Student: The target, a flowering-plant leucine-rich repeat-containing N-terminal plant-type domain-containing protein, offers greasy side chains mixed with charged ones and backbone groups that need hydrogen bonds. How can a nanobody satisfy them together?

Target: MTCRYIGPNNFSGTLPPELGNLVKLKTLYMDSCGLGGEIPSTFAKLTNMVNLWASDNPFSGKIPDFIGNWTQLTDLRFQGNSFEGPIPTSFSQLTSLSIL

Starting nanobody: QVQLQESGGGLVAAGGSLRLSCAASGNIFNDYIMGWYRQAPGKERELVASILLEVLTGYADSVKGRFTISRDNAKNTVYLAMASLKPEDTAVYYCAAGTTEPISLYGMSESDYDYWGQGTQVTVSS

The two are predicted to dock like this:
């Protein structure tokens, strides 16, 4: 699977922080998009997120603590990345969450 | 409600360049994914390029490296800069706007675009 709309020939390899301005966003599919670096801190604003599919990318750093504030989140897919450290303790508040 | 109007089409020799414009009514910066589609005679309409915000762009393989999509938020306008044009680029080009919910970086379809312009003809002579 490739990301034709922001695919490899146009991608610098990181998520732009400006994407955190889409504060109404509930669903983001970006598996296998060649995205690296850390998840931008501006994503803390995406508190309406329900589904985030971000598997099979070279994302690194820690899984952000702010995802624990995404109280509508039910499906988080992070397998196949380069994240370090444990799943944040703030995720304990996400009682309907399915993590991969 | 978004209304879209394309301009800038015309006849150009192979190897030449054109810049298409899509003027939009309403604020398109944060609320919409903008796309350029094209339809050649006898063919299905195909996505050529898309842009979300100013930095998230995508291109069809057939146009990568030759076409650049961009936007000017002050003018509420999206552009398609076309270079190294080939006869196979001959088509009617449509501007389209789609919702930013959901966002799929690998599966956007024509049905995700709710608003369409009337199209502008691009003809590339050999």
């Amino acid at each position: 699977m490739t990301c034709r709309y922001i695919g490899p020939n146009n991608f610098s390899g990181t998520l732009p922080p400006e994407l955190g301005n889409l504060v109404k966003l509930k669903t983001l599919y970006m598996d296998s998009c060649g995205l690296g670096g850390e998840i931008p801190s501006t994503f803390a604003k995406l508190t309406n997120m329900v589904n985030l599919w971000a598997s099979d990318n070279p994302f690194s750093g820690k899984i952000p603590d702010f995802i624990g504030n995404w109280t509508q989140l039910t499906d988080l897919r992070f397998q196949g990345n380069s994240f370090e450290g444990p799943i944040p303790t703030s995720f304990s508040q996400l009682t309907s969450l399915s993590i991969l | 409600q978004v209304q879209l109007q394309e301009s800038g089409g015309g006849l150009v020799a192979a190897g030449g360049s054109l810049r298409l414009s899509c003027a939009a009514s309403g604020n398109i910066f944060n609320d919409y994914i903008m796309g350029w589609y094209r339809q050649a005679p006898g063919k299905e309409r195909e996505l050529v390029a898309s842009i979300l915000l100013e930095v998230l762009t995508g291109y069809a393989d057939s146009v990568k490296g030759r076409f650049t999509i961009s936007r000017d938020n002050a003018k509420n306008t999206v552009y398609l800069a076309m270079a190294s044009l080939k006869p196979e680029d001959t088509a009617v080009y449509y501007c389209a706007a789609g919702t930013t919910e959901p966002i799929s970086l690998y599966g956007m379809s024509e049905s995700d675009y709710d608003y369409w312009g009337q199209g502008t003809q691009v003809t590339v002579s050999s």

Tutor: Each step edits the template, the best binder so far, numbered sequentially rather than by antibody convention. All structures and outcomes here are computed predictions, untested by experiment.

Student: Take P102T, Y106F and M108Q in CDR3. Pro102 touches target Thr27, Tyr106 meets target Tyr29 and Met30, and Met108 grazes target Tyr5.

Tutor: This is predicted to bind better and becomes the template. Thr102 keeps its partner, Gln108 reaches target Ile6, and Phe106 touches target Tyr29 and Asp31, with a backbone hydrogen bond to Arg4. Binder Glu101 gains backbone pairing and a salt bridge to target Lys26. Extra pairing may help, but no edit is isolated.

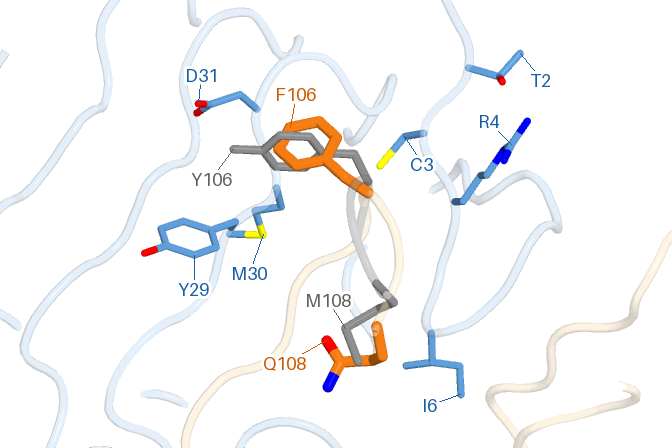
Y106F and M108Q near target Arg4, Ile6 and Tyr29, with old side chains gray, new ones orange and target residues blue. Only one of the repeated predictions is pictured each time, with dashes for its possible hydrogen bonds; a bond that most other predictions lack is treated as absent in the text.

Student: What about D31P, L56I and F106L? Binder Asp31 forms a salt bridge with target Lys24, Leu56 touches target Tyr5, Pro16 and Leu19, and Phe106 sits as described.

Tutor: The predicted effect is negative. Ile56 trades target Tyr5 for Phe11, Pro31 loses the bridge, and Leu106 only skims the surface, without its backbone bond. Either loss could matter.

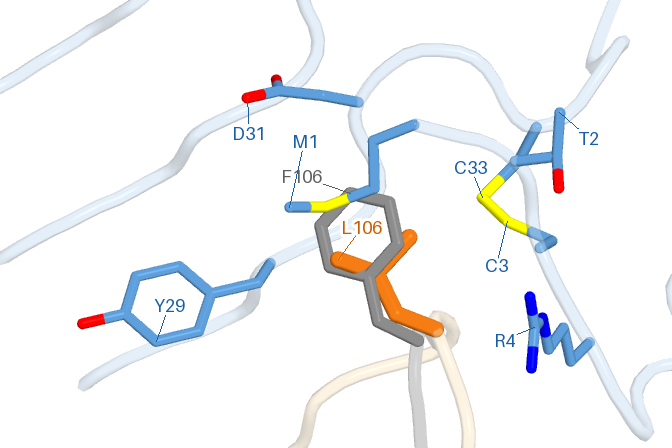
F106L near target Arg4, Tyr29 and Asp31.

Student: And L105P with Q108M? Leu105 lies against target Cys3, Tyr5, Phe11, Met30 and Cys33, pairing backbones with Arg4 and Tyr29. Gln108 touches target Ile6.

Tutor: That underperforms in silico. Met108 loses steady contact, and Pro105 loses much of the packing and the bond to target Tyr29, probably because proline has no backbone NH to donate.

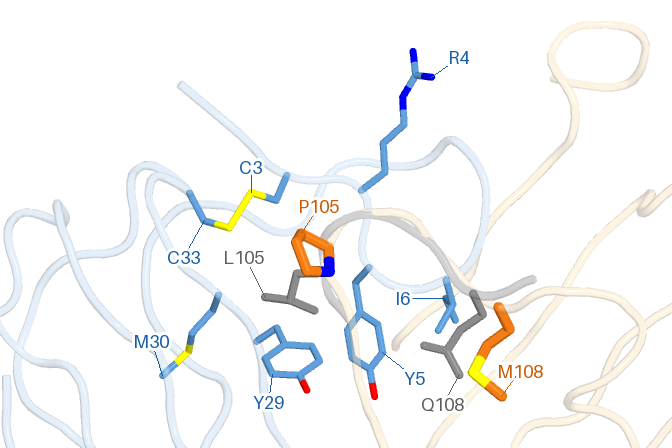
L105P and Q108M near target Cys3, Ile6 and Tyr29.

Student: G58A and S109D? Gly58 in CDR2 brushes target Tyr5 and Asn9, while Ser109 has no lasting partner.

Tutor: They are predicted to boost binding, and both carry forward. Ala58 rests against target Ile6 and Gly7, so its methyl may fill a gap. Asp109 stays unengaged, though it could contribute indirectly.

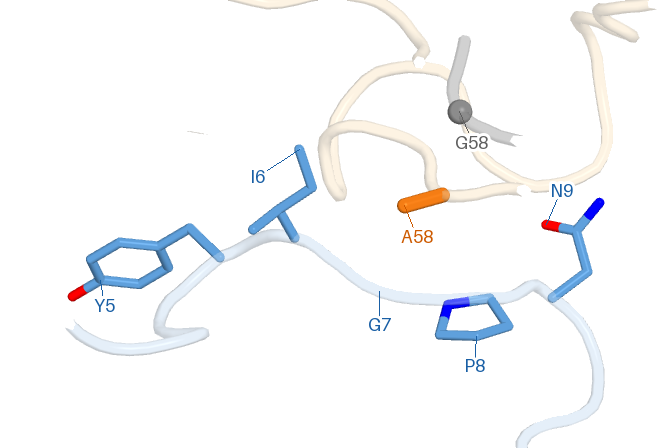
G58A beside target Ile6 and Gly7.

Student: How about L52A, L53Y and T100H? All three old residues touch target Leu22, and Leu53 also meets the target's helical Glu18 and Leu19.

Tutor: This is predicted to bind far worse. Ala52 loses contact, and Tyr53 touches only target Glu18 and Asn21. His100 keeps target Leu22 and bonds to the Leu25 backbone, but stripping two leucines from a greasy patch probably outweighs that.

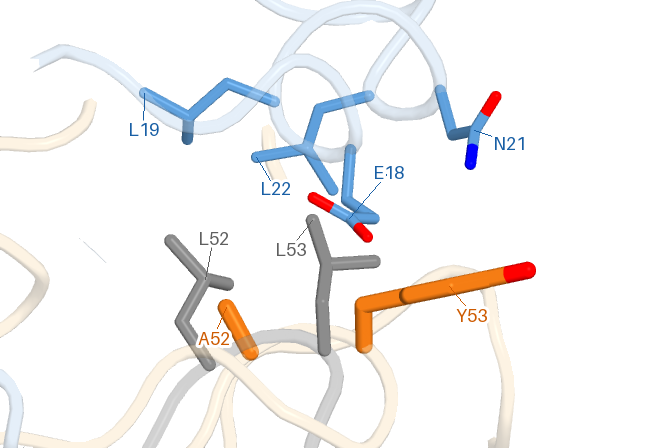
L53Y and L52A near target Glu18, Leu19 and Leu22.

Student: What of T102P and Q108M? Thr102 touches target Thr27, while Gln108 meets target Ile6 and hydrogen-bonds to the Thr2 backbone.

Tutor: These reversions are expected to reduce affinity sharply. No reliable placement emerges, so contacts cannot explain why.

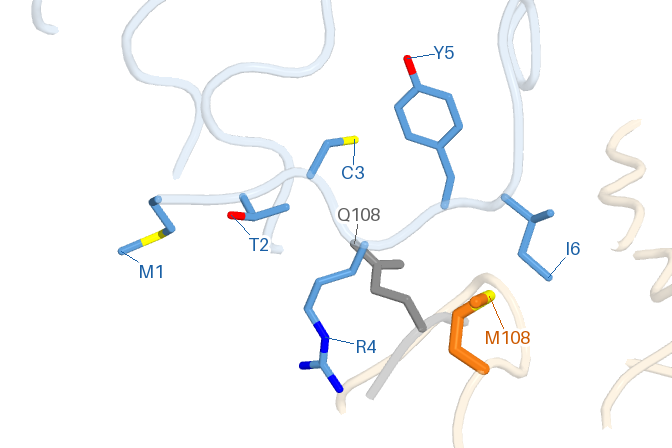
Q108M near target Thr2 and Ile6.

Student: E101D and L105M? Glu101 pairs backbones with target Lys26 and Thr27. Leu105 now nestles among target Leu15, Met30, Cys33 and Leu35.

Tutor: They are predicted to diminish binding. The binder shifts, keeping its backbone bonds at both positions, and the Met105 side chain reaches just target Cys3 and Met30. Methionine may fill this hollow less snugly.

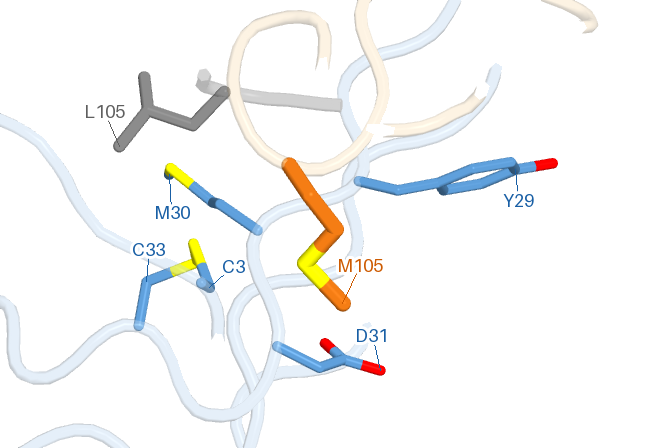
L105M near target Cys3 and Met30, with the old binder overlaid on the new pose.

Student: Suppose the step is L105P with D109L. Leu105 occupies that hollow, and Asp109 has no steady partner.

Tutor: The predicted effect is strongly negative. Leu109 finds no partner either. Pro105 leaves the hollow for target Cys3 and Tyr29, and its backbone bond moves from Tyr29 to Arg4, again suggesting that proline disrupts strand pairing.

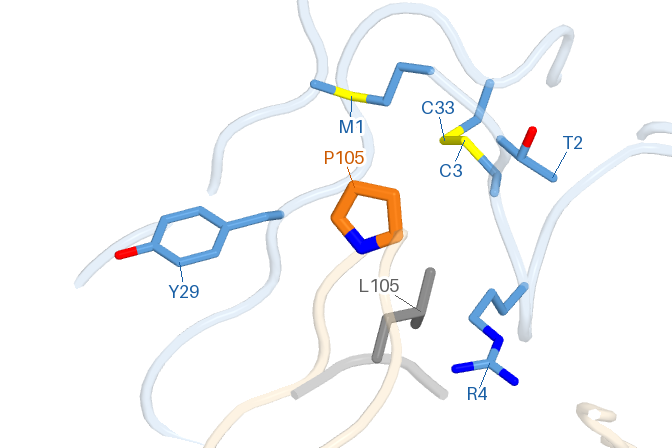
L105P near target Arg4 and Tyr29, with the old binder overlaid on the new pose.

Student: And D31L, E101T and L105M? Binder Asp31 now grazes target Leu22 and Lys24, Glu101 pairs with the target backbone, and Leu105 fills the hollow.

Tutor: This underperforms badly in silico. Thr101 preserves the pairing, but Leu31 is unengaged and Met105 trades the hollow for target Cys3. Binder Leu52 and Thr100 also release target Leu22, so lost hydrophobic contact is a plausible cause.

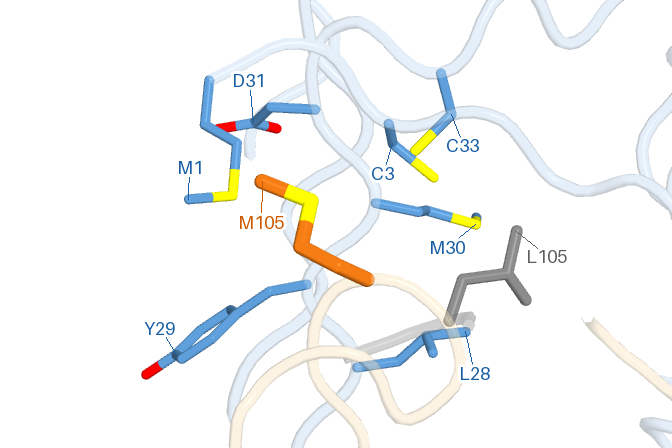
L105M near target Cys3, Tyr29 and Met30.

Student: L56F and T100H? Leu56 lightly brushes target Pro16 and Leu19, and Thr100 touches target Leu22.

Tutor: The pair is predicted to bind much worse. Phe56 engages target Phe11, Pro16 and Leu19, His100 moves to target Lys24, and Leu105 loses target Cys33. The larger rings may disturb how the loops sit.

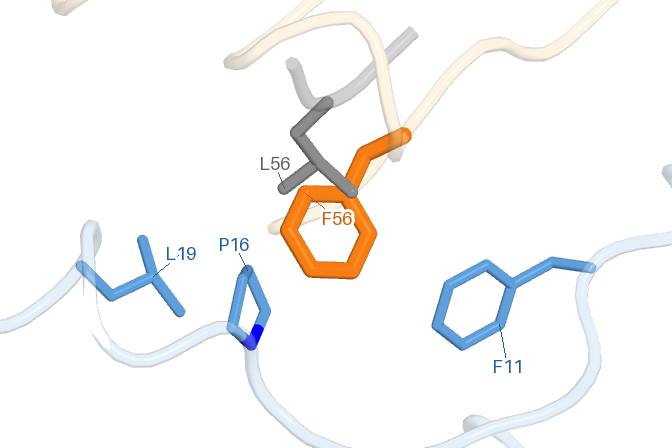
L56F beside target Phe11, Pro16 and Leu19.

Student: What about Y59W, E101D and I103V? Tyr59 touches target Asn9 and bonds to the Gly7 backbone. Glu101 and Ile103 pair along the target strand, with Ile103 covering target Leu25 and Leu28.

Tutor: They are expected to reduce affinity. Asp101 and Val103 keep the same partners, whereas Trp59 meets only target Pro8. Its lost backbone bond may be the cost.

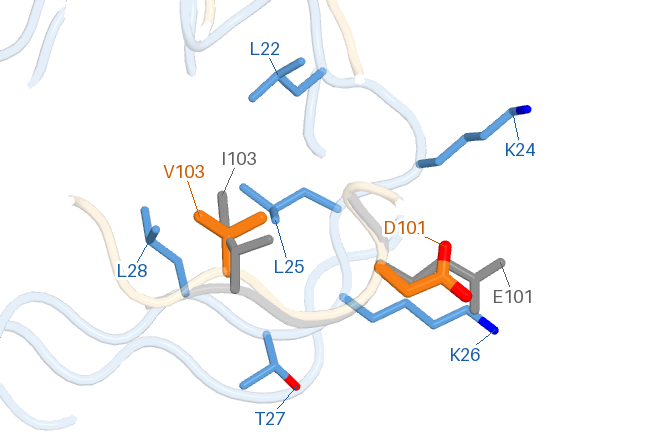
I103V and E101D along target Leu25 through Leu28.

Student: Y59H and L105V, then? Tyr59 holds target Gly7 and Asn9, and Leu105 sits in the hollow.

Tutor: The predicted effect is negative. The binder shifts, His59 merely grazes target Ile6, and Val105 keeps its backbone bond but turns to target Met1 and Cys3. Both footholds seem weakened.

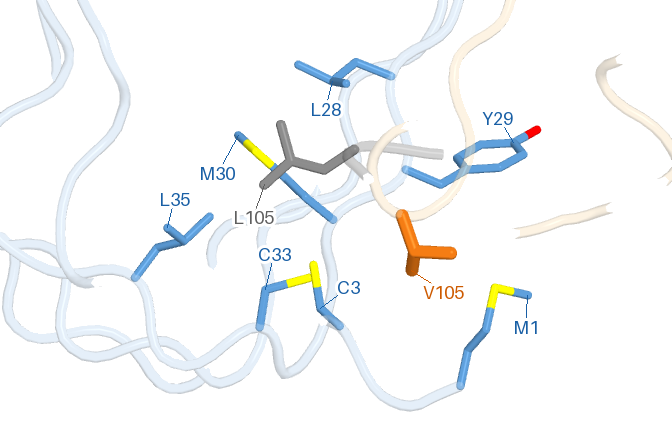
L105V near target Met1, Cys3 and Met30.

Student: S104F and L105F? Ser104 skims target Tyr29, and Leu105 bonds to that residue's backbone while filling the hollow.

Tutor: This is predicted to bind worse. In a shifted pose, Phe104 lies against target Tyr29, but Phe105 touches only target Met1, without the backbone bond. Adjacent rings may be hard to accommodate.

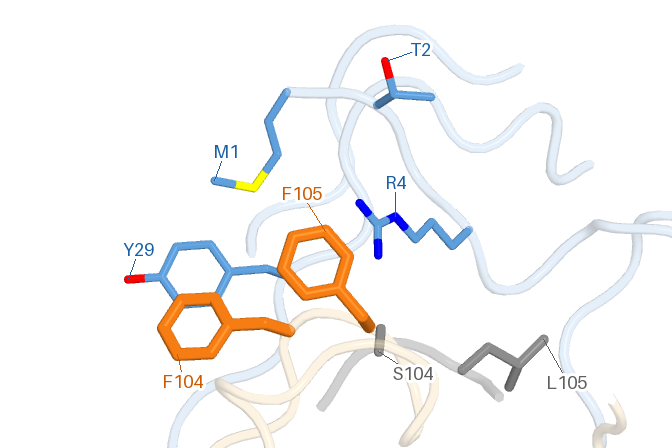
L105F and S104F near target Met1 and Tyr29, with the old binder overlaid on the new pose.

Student: How do T100W and F106V fare? Thr100 touches target Leu22, and Phe106 now spans target Cys3, Ile6, Gly7, Pro8 and Phe11.

Tutor: They are predicted to diminish binding greatly. Trp100 spreads over target Leu22 through Leu25, yet Val106 makes only glancing contacts. Valine is probably too small to replace the ring, though tryptophan may share the blame.

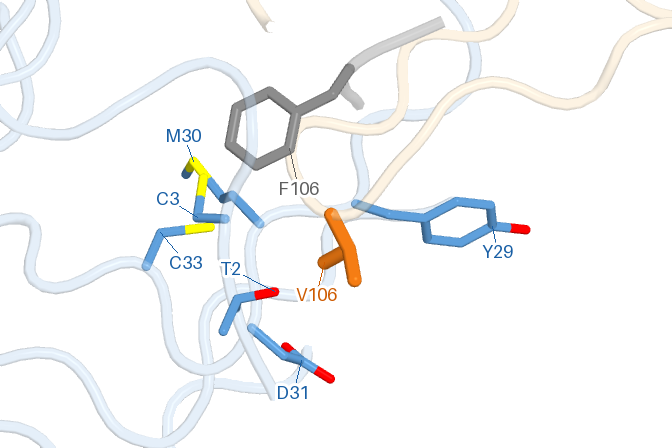
F106V near target Cys3 and Tyr29, with the old binder overlaid on the new pose.

Student: And F29N with V55S? Binder Phe29 has no stable contact, and Val55 touches target Glu18.

Tutor: This outperforms the template in silico and replaces it. Neither new residue holds the target, but binder Asp31 regains its salt bridge to target Lys24, and Leu53 trades target Glu18 and Leu19 for Asn21. The benefit looks indirect, and the contacts leave its cause unclear.

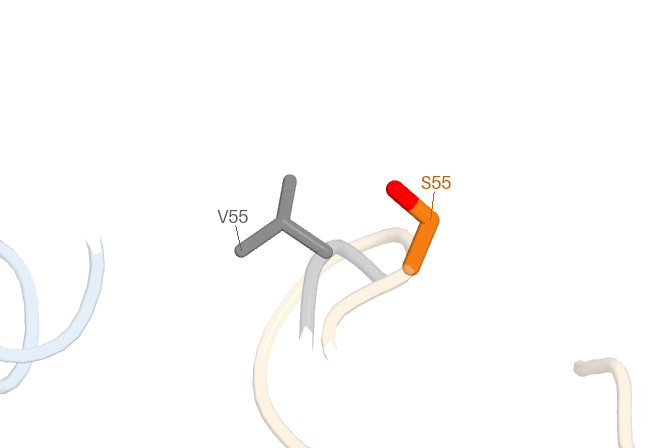
V55S, with the old binder overlaid on the new pose and no target residue near enough to draw.

Student: I103W and F106W? Ile103 covers target Leu25 and Leu28, and Phe106 touches target Ile6, Gly7, Pro8, Phe11 and Pro16.

Tutor: They are expected to reduce affinity substantially. The binder shifts, Trp103 keeps its pairing but swaps target Leu25 for Leu19, and Trp106 reaches only target Cys3. One or both may be too bulky.

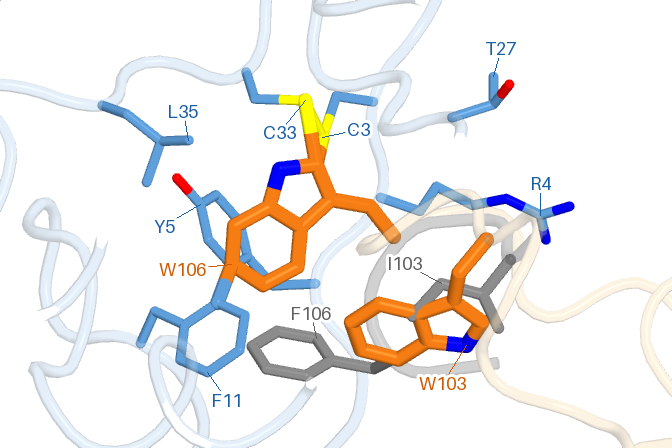
F106W and I103W near target Cys3, Phe11 and Thr27, with the old binder overlaid on the new pose.

Student: What about D31E, L105F and Q108R? Binder Asp31 bridges to target Lys24, Leu105 fills the hollow, and Gln108 touches target Cys3 and Ile6.

Tutor: Predicted binding is about unchanged, so the template stays. Glu31 keeps the bridge, and Arg108 keeps target Ile6. Phe105 retains the backbone bond to target Tyr29 and spreads across neighbors including Cys3 and Met30, perhaps explaining why it is tolerated here.

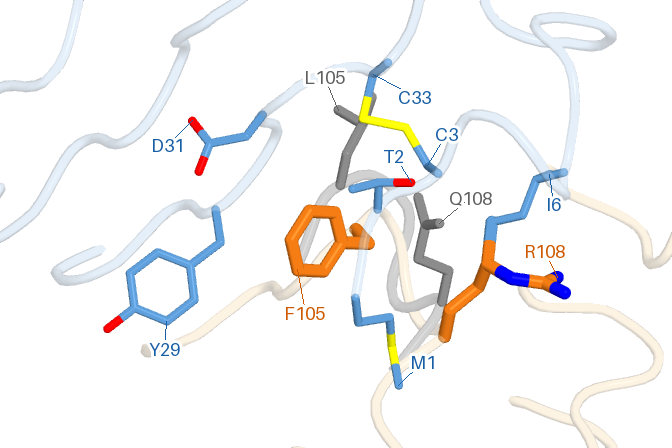
L105F and Q108R near target Cys3, Ile6 and Tyr29.

Student: Which design is best overall?

Tutor: The one carrying F29N, V55S, G58A, P102T, Y106F, M108Q and S109D. It is predicted to bind far better than the start, with a confidently modelled interface.

Final nanobody: QVQLQESGGGLVAAGGSLRLSCAASGNINNDYIMGWYRQAPGKERELVASILLESLTAYADSVKGRFTISRDNAKNTVYLAMASLKPEDTAVYYCAAGTTETISLFGQDESDYDYWGQGTQVTVSS

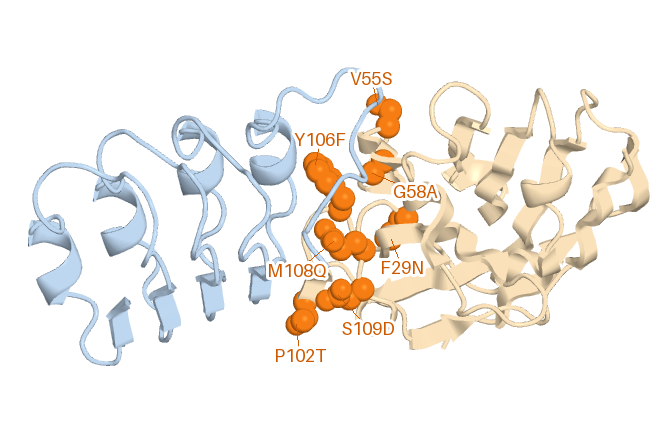
The final complex, with the target pale blue, the binder pale orange and changed side chains as orange spheres.

Student: So what does this target want?

Tutor: The predictions favor a CDR3 whose backbone at 101, 103 and 105 pairs with target Lys26, Thr27 and Tyr29, supported by well-fitted hydrophobic side chains. Ile103 covers target Leu25 and Leu28, Leu105 sits among target Met30, Cys33 and Leu35, and Phe106 meets the target loop around Pro8.

Around that core, they favor small Ala58, aromatic Tyr59 and polar Gln108 near target Ile6 and Gly7, Thr102 against target Thr27, Leu52, Leu53 and Thr100 around target Leu22, and an acid at binder position 31 facing target Lys24.

They disfavor proline at 105, smaller aliphatic residues at 106, large rings at 100, and tryptophans at 103 and 106 together. Since every step combines edits, each single-position preference remains an inference.